Scientist: A lone tryptophan sits on a helix in the site we are discussing, on an XRE family transcriptional regulator from Pseudomonadota.

The target is: MGTRIRDKHKEWIKKPAYRQAYEALAPEFEIASAVIEARMRAGLSQAALARKIGTKQPAIARIEGGKLPSTATLQRIAKATGSKLRIRLEAAEAER

The starting antibody Fv is: VH: QVQLVQSGAEVKKPGASVKVSCKASGYTFTFYLINWVRQAPGQGLEWIGVIFQLFGITWLDQKFKDRVTITVDKSTSTAYMELSSLRSEDTAVYYCARLNIFLGIMDYWGQGTLVTVSS VL: EIVLTQSPATLSLSPGERATLSCRASESLYDKYRNYLNWFQQKPGQPPKLLIHAAKILQSGVPSRFSGSGSGTDFTLTISSLEPEDFAVYFCQQQYEVPLTFGGGTKVEIK

Backbone model:
Amino acid sequence: MGTRIRDKHKEWIKKPAYRQAYEALAPEFEIASAVIEARMRAGLSQAALARKIGTKQPAIARIEGGKLPSTATLQRIAKATGSKLRIRLEAAEAER
Amino acid sequence: QVQLVQSGAEVKKPGASVKVSCKASGYTFTFYLINWVRQAPGQGLEWIGVIFQLFGITWLDQKFKDRVTITVDKSTSTAYMELSSLRSEDTAVYYCARLNIFLGIMDYWGQGTLVTVSS
Amino acid sequence: EIVLTQSPATLSLSPGERATLSCRASESLYDKYRNYLNWFQQKPGQPPKLLIHAAKILQSGVPSRFSGSGSGTDFTLTISSLEPEDFAVYFCQQQYEVPLTFGGGTKVEIK
């Protein structure tokens, strides 16, 4: 019985060093993951998504590799994949 | 551009150890693993294990657990795979390949390192 | 661990013919919109080259004559009209769970 690769984050987040580094990069992780999920749900290749939003495949590849896109680009990706874009800024807990 | 450059071919005797390097460049390492895969002459591909470049976290196939150590030197962006207690059946080309943790695909591969184990 | 069984072991064809390669998984590779099955091409002396991921999605730069189909446990790679450069060994590979495993390969050779 094996461990799913896509579930390794859940195991690794329990490790303090990984969690600390993940929290420092959480927006990059979350956006890359969201873009990949939306593209895969739509059944699109990176090139097909790029064409639908008026860019080239390397731009999609960079976003899925962790480069932060503009909100305008995120909106175009959402429309091209049949997704809705929702963004929240939540209050942080103060550290003691 | 993305490159994975491996160390050169090695000839070893049974019982020795070998350490293969894989220098990664041309991409931001944050979301990537380095996999190690081997291929004996005329045979299929066999996964050995993986290391998360940023964190040094490893995961090995159980058949290699006692003989393989995978490490990373973050300052040089170089992953290492060391295989100990070599046998003739360890003769293979050893590849490193990067893997995006979200997509899970091995999109870029090193050129391969031939390790020959002979008496 | 997940076993991938490829058939046939060898496929002897001429340029211009259609090639159909089979890969069967010992467990379903489907989860949440995705089949975790990839196809690789390998020529002698070269590392594997990724052709298709998620069973059906072509990598950039891969010619449209390559296509993938199937879901769950049964997958197919199709080359609609073989070009001389397509004579190679093809591997399926699962990324559903660790350990990552590869099929035994199908050699597509010139008749």

With each chain numbered sequentially, how do they meet?

Colleague: That tryptophan, target W12, lies against VH L33, F52 and I57. VH F102 rests on target F29 and I36, while VL reaches the target's N-terminus and the region around M40. Every structure and outcome here is computed rather than measured, so real binding may differ.

Scientist: Should I expect R to F at position 34 of VL to leave binding intact, or change it?

Colleague: Change it, for the better, the prediction says. This CDR-L1 arginine forms a salt bridge with target E37 and touches M40. Phenylalanine instead lies across E37, M40 and R41, suggesting that covering their carbon-rich stretches outweighs the charge pair. This becomes the running best.

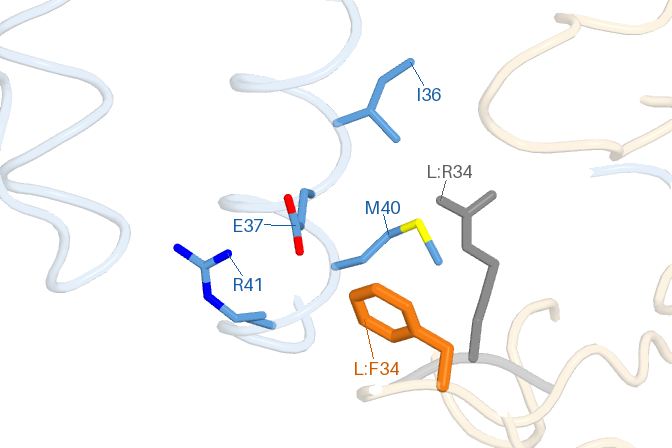
VL R to F at position 34, with the old side chain gray, the new orange, and target I36, E37, M40 and R41 blue. Throughout, dashed lines are the polar contacts of just the one model drawn; the text counts only contacts that most of the models share.

Scientist: What verdict would you give V to E at position 98 of VL?

Colleague: Neutral; predicted binding is about flat. In CDR-L3, glutamate gains a salt bridge to target K8 but gives up valine's backbone hydrogen bond with T3 and contact with I5. These may cancel, and valine stays.

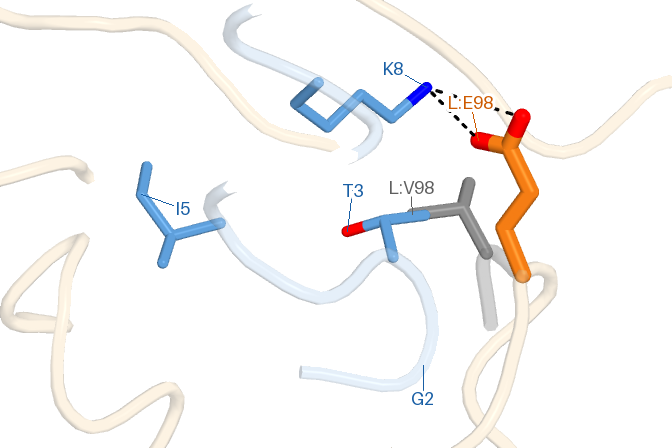
VL V to E at position 98, near target T3, I5 and K8.

Scientist: Is the variant with I to M at position 101 of VH a poorer binder than the running best?

Colleague: Yes, it is predicted to be poorer. This CDR-H3 isoleucine grazes target W12, while methionine only brushes I5, H9 and Y18. Neighbouring VH F102 loses target A32 and I36, which may be the cost.

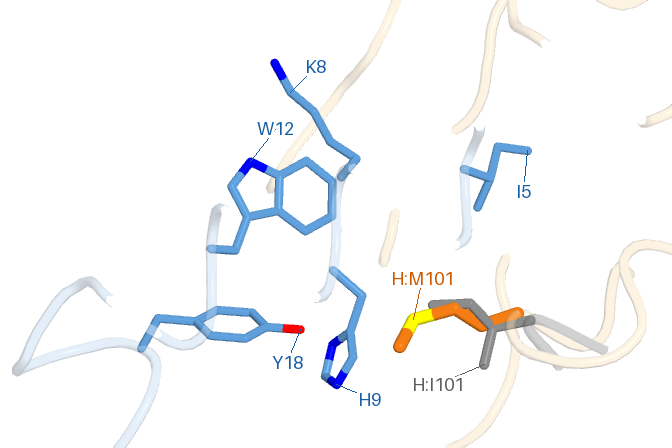
VH I to M at position 101, near target I5, H9, W12 and Y18.

Scientist: Would F to V at position 31 with N to G at position 100, both in VH, tighten or loosen the grip?

Colleague: Loosen it greatly, as modelled. In the running best, CDR-H1's F31 covers target E28, F29, A32 and G66, and CDR-H3's N100 hydrogen bonds to the target's E64 backbone. The variant cannot be placed reliably, and neither edit can be blamed alone.

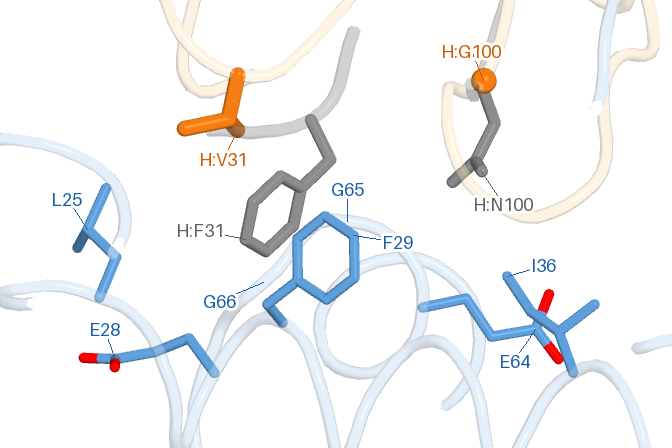
VH F to V at position 31 and N to G at position 100, laid onto the earlier pose near target E28, F29 and E64.

Scientist: Does binding survive Y to W at position 32 of VH with S to I at position 60 of VL?

Colleague: It is expected to get far worse. VH Y32 rests on target G65, and VL S60 hydrogen bonds to the target's A47 backbone. Tryptophan adds bulk and isoleucine lacks a hydroxyl, but without a dependable pose the cause remains open.

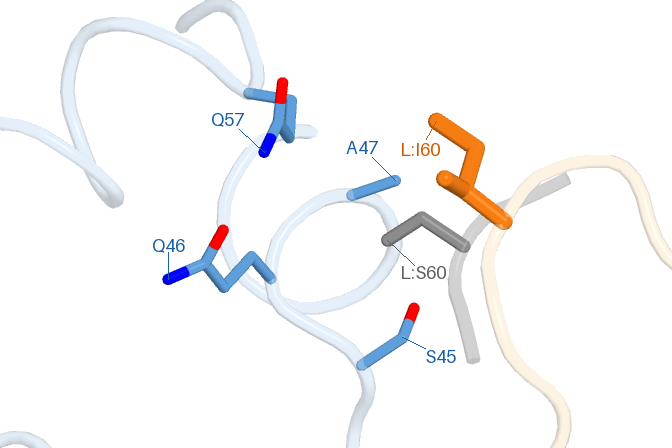
VL S to I at position 60, near target S45, Q46 and A47.

Scientist: Your verdict on W to H at position 59 of VH?

Colleague: Unfavourable; computed binding goes down. This CDR-H2 tryptophan spans target T3 and K8. Histidine adds a hydrogen bond to K8 but loses T3, so the broader ring probably matters more.

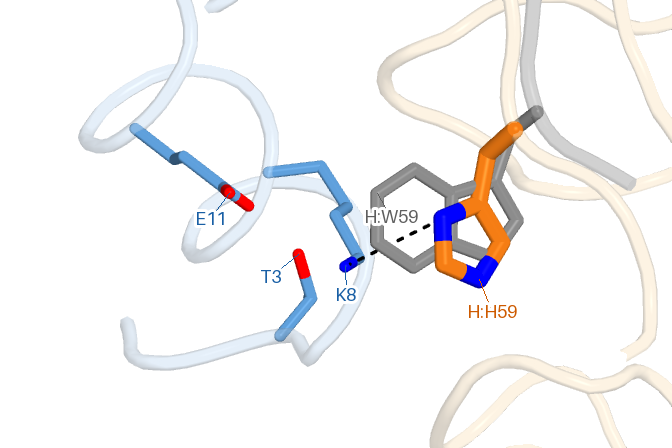
VH W to H at position 59, near target T3, K8 and E11.

Scientist: Do D to Q at position 31 and Y to D at position 96, both in VL, make a poorer binder?

Colleague: Yes, by prediction. VL D31 has no stable contact and VL Y96 only grazes target R4, whereas their replacements give R4 a hydrogen bond and a salt bridge. Lost VH contacts with target Y18, A32 and G66 may outweigh those gains.

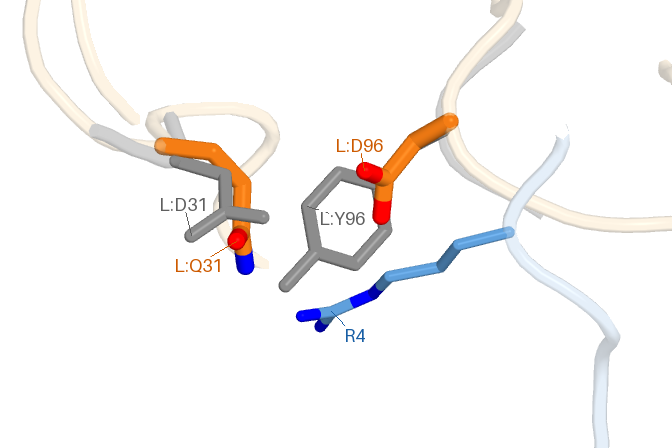
VL D to Q at position 31 and Y to D at position 96, near target R4, with the old binder laid onto the new pose.

Scientist: Would I to W at position 57 with I to L at position 101, both in VH, tighten or loosen the grip?

Colleague: Loosen it, the model suggests. Tryptophan keeps target W12 and Y18 and adds K15, and leucine meets W12 more fully. However, CDR-H1 loses contacts at target G65 and G66, so one patch may gain at another's expense.

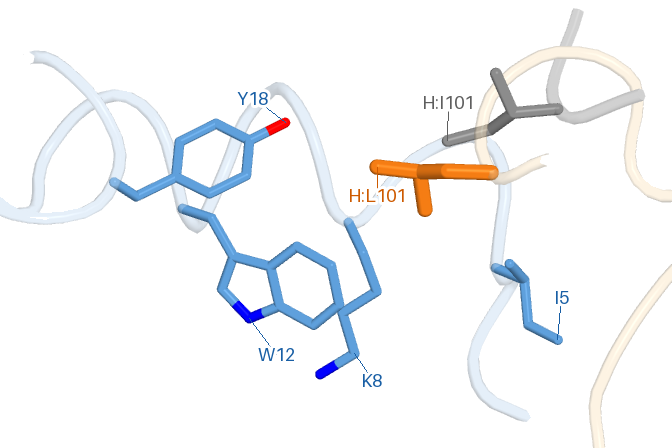
VH I to L at position 101, near target I5, K8, W12 and Y18.

Scientist: Should L to G at position 58 of VL leave binding intact, or change it?

Colleague: Leave it roughly intact, as predicted. Either residue at this CDR-L2 position only skims target S45, so there seems little to lose. Leucine stays.

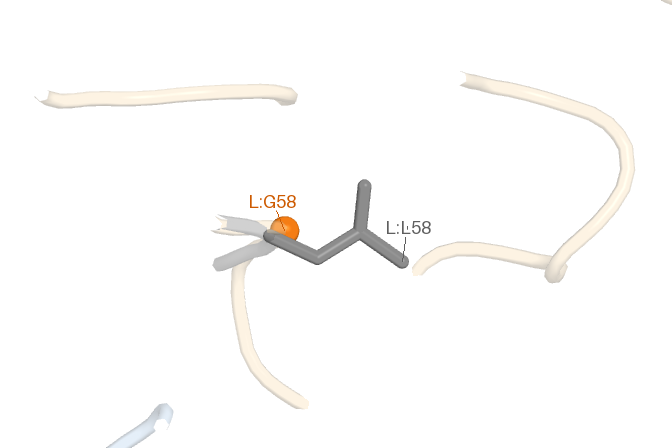
VL L to G at position 58, with no target residue close enough to draw.

Scientist: How would you judge Q to V at position 53 of VH with V to D at position 98 of VL?

Colleague: Very unfavourable; expected binding falls sharply. VH Q53 has no consistent partner, while VL V98 holds target T3 and I5. No trustworthy pose emerges, and since glutamate is tolerated at VL 98, negative charge alone is an unlikely explanation.

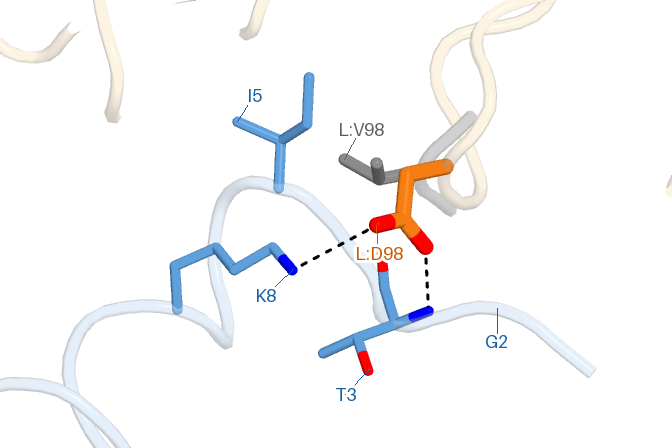
VL V to D at position 98, near target T3, I5 and K8.

Scientist: Is the variant with I to M at position 57 of VL a poorer binder?

Colleague: Yes, in the model. Both residues contact target M40 and G43, but with methionine, VL F34 loses target R41 and VL S60 loses its bond to target A47. The stiffer, branched isoleucine may seat this region better.

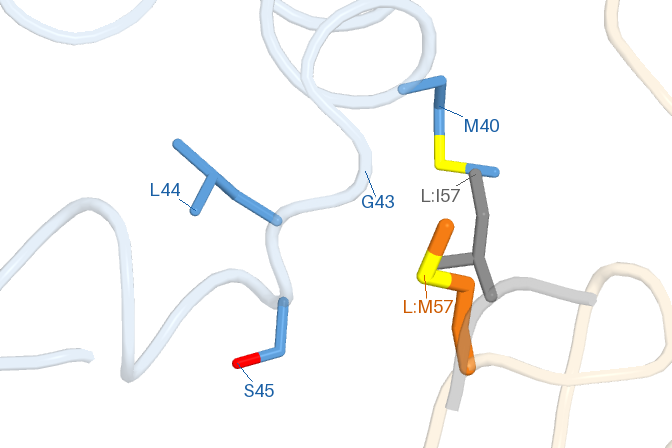
VL I to M at position 57, near target M40 and G43.

Scientist: Would L to A at position 103 of VH with L to F at position 100 of VL tighten or loosen the grip?

Colleague: Tighten it, by prediction. Alanine in CDR-H3 largely withdraws from target I36 and M40, while phenylalanine in CDR-L3 turns a glancing touch on target I5 into real packing. Their contributions cannot be separated, and both join the running best.

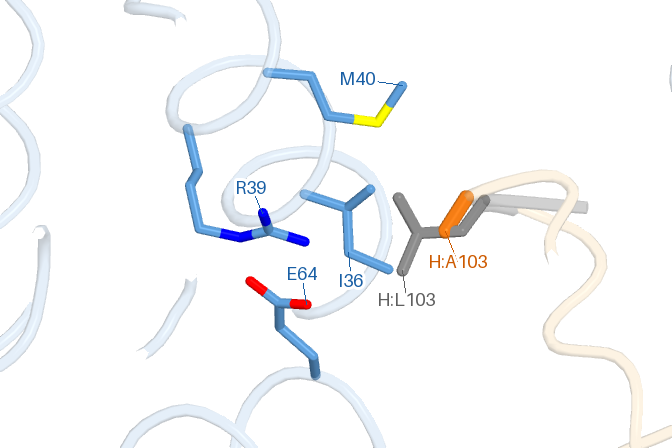
VH L to A at position 103, near target I36, R39, M40 and E64.

Scientist: On this background, should I to M at position 101 of VH leave binding intact, or change it?

Colleague: Change it, now for the better in the model, so it is kept. Isoleucine here contacts target I5, methionine has no lasting partner, and VL Y96 gains target R6. These contacts don't clearly explain the reversal, but an edit's effect can depend on its neighbours.

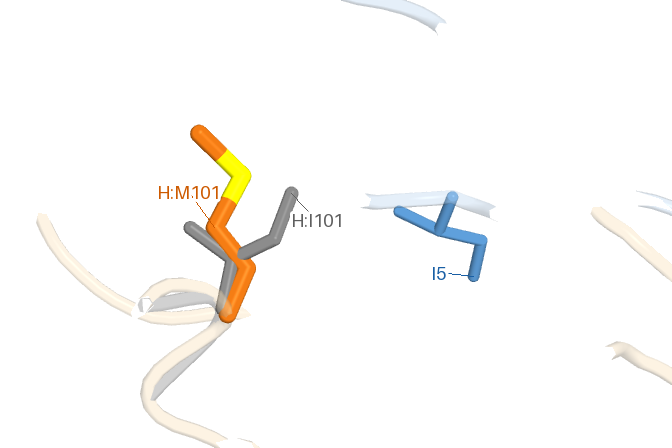
VH I to M at position 101, near target I5.

Scientist: What is the verdict on L to F at position 58 of VL?

Colleague: Strongly unfavourable; predicted binding drops steeply. Both residues merely skim target S45. Elsewhere, CDR-H1 trades packing on target G65 for hydrogen bonds, and VH F102 loses target I36. With glycine tolerated here, the extra bulk may shift the whole fit.

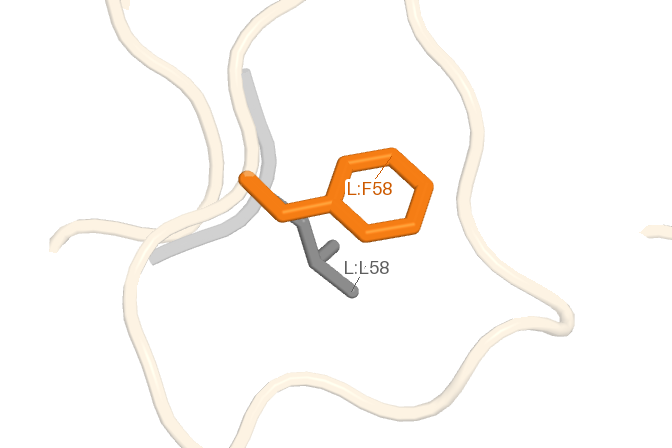
VL L to F at position 58, with no target residue close enough to draw.

Scientist: Do S to D at position 60 and Y to T at position 96, both in VL, give a poorer binder?

Colleague: No, a better one is predicted, and both carry forward. Serine bonds to the backbone of target Q46 and A47; aspartate bonds to S45 and A47 and nestles against A47. Acidic groups often suit a helix's start, as this is. Threonine gives up tyrosine's bonds to target R4 and R6, but neither edit is tested alone.

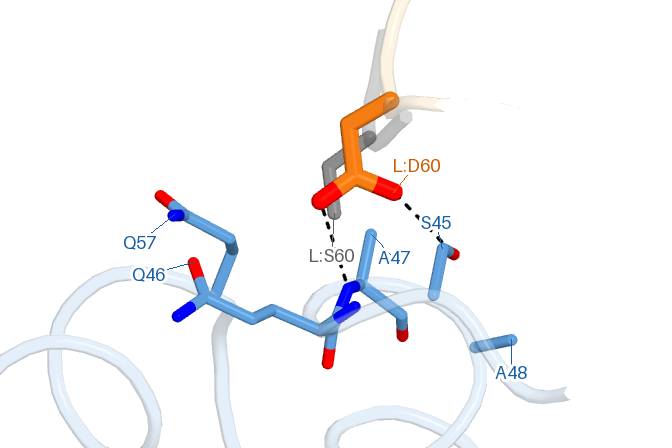
VL S to D at position 60, near target S45, Q46, A47 and A48.

Scientist: Would A to V at position 103 of VH tighten or loosen the grip?

Colleague: Loosen it greatly, as computed. Valine meets target I36 and M40 more fully, yet VH N100 loses its bond to target E64 and VH F31 loses target A32. Since the larger leucine allows both contacts in an earlier background, branching near the backbone may be the trouble.

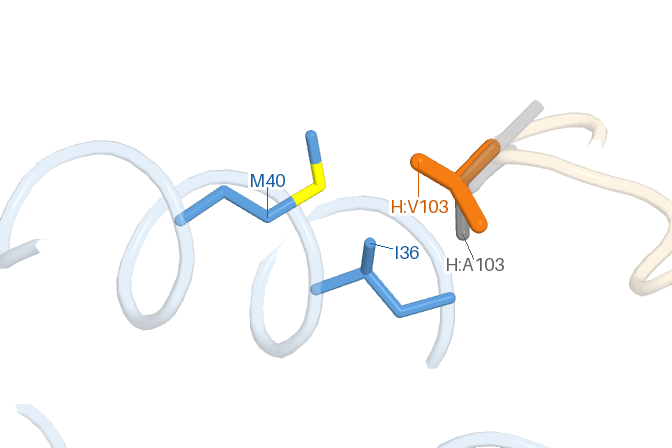
VH A to V at position 103, near target I36 and M40.

Scientist: Which design comes out best overall?

Colleague: The one with VH M101 and A103 and VL F34, D60, T96 and F100. It is predicted to bind far better than the start: VH: QVQLVQSGAEVKKPGASVKVSCKASGYTFTFYLINWVRQAPGQGLEWIGVIFQLFGITWLDQKFKDRVTITVDKSTSTAYMELSSLRSEDTAVYYCARLNMFAGIMDYWGQGTLVTVSS VL: EIVLTQSPATLSLSPGERATLSCRASESLYDKYFNYLNWFQQKPGQPPKLLIHAAKILQDGVPSRFSGSGSGTDFTLTISSLEPEDFAVYFCQQQTEVPFTFGGGTKVEIK

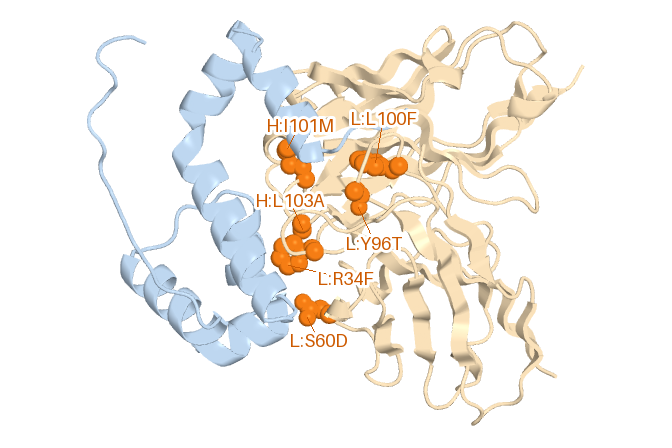
The final complex, target pale blue and binder pale orange, with side chains that differ from the start as orange spheres.

Scientist: So what does this target want?

Colleague: The predictions favor broad aromatic and hydrophobic cover: VH F52, F55, I57 and W59 around target W12 and Y18, VH F31 and F102 around target F29, VL F34 and I57 on target M40, and VL F100 on target I5. They also favor hydrogen bonds to the target's backbone, at E64 from VH N100, at A47 from VL D60, and at T3 from the backbone of VL V98.

They argue against valine at VH 103, histidine at VH 59, methionine at VL 57 and phenylalanine at VL 58. Added salt bridges or closer local packing are no guarantee of better predicted binding, especially when contacts elsewhere slip.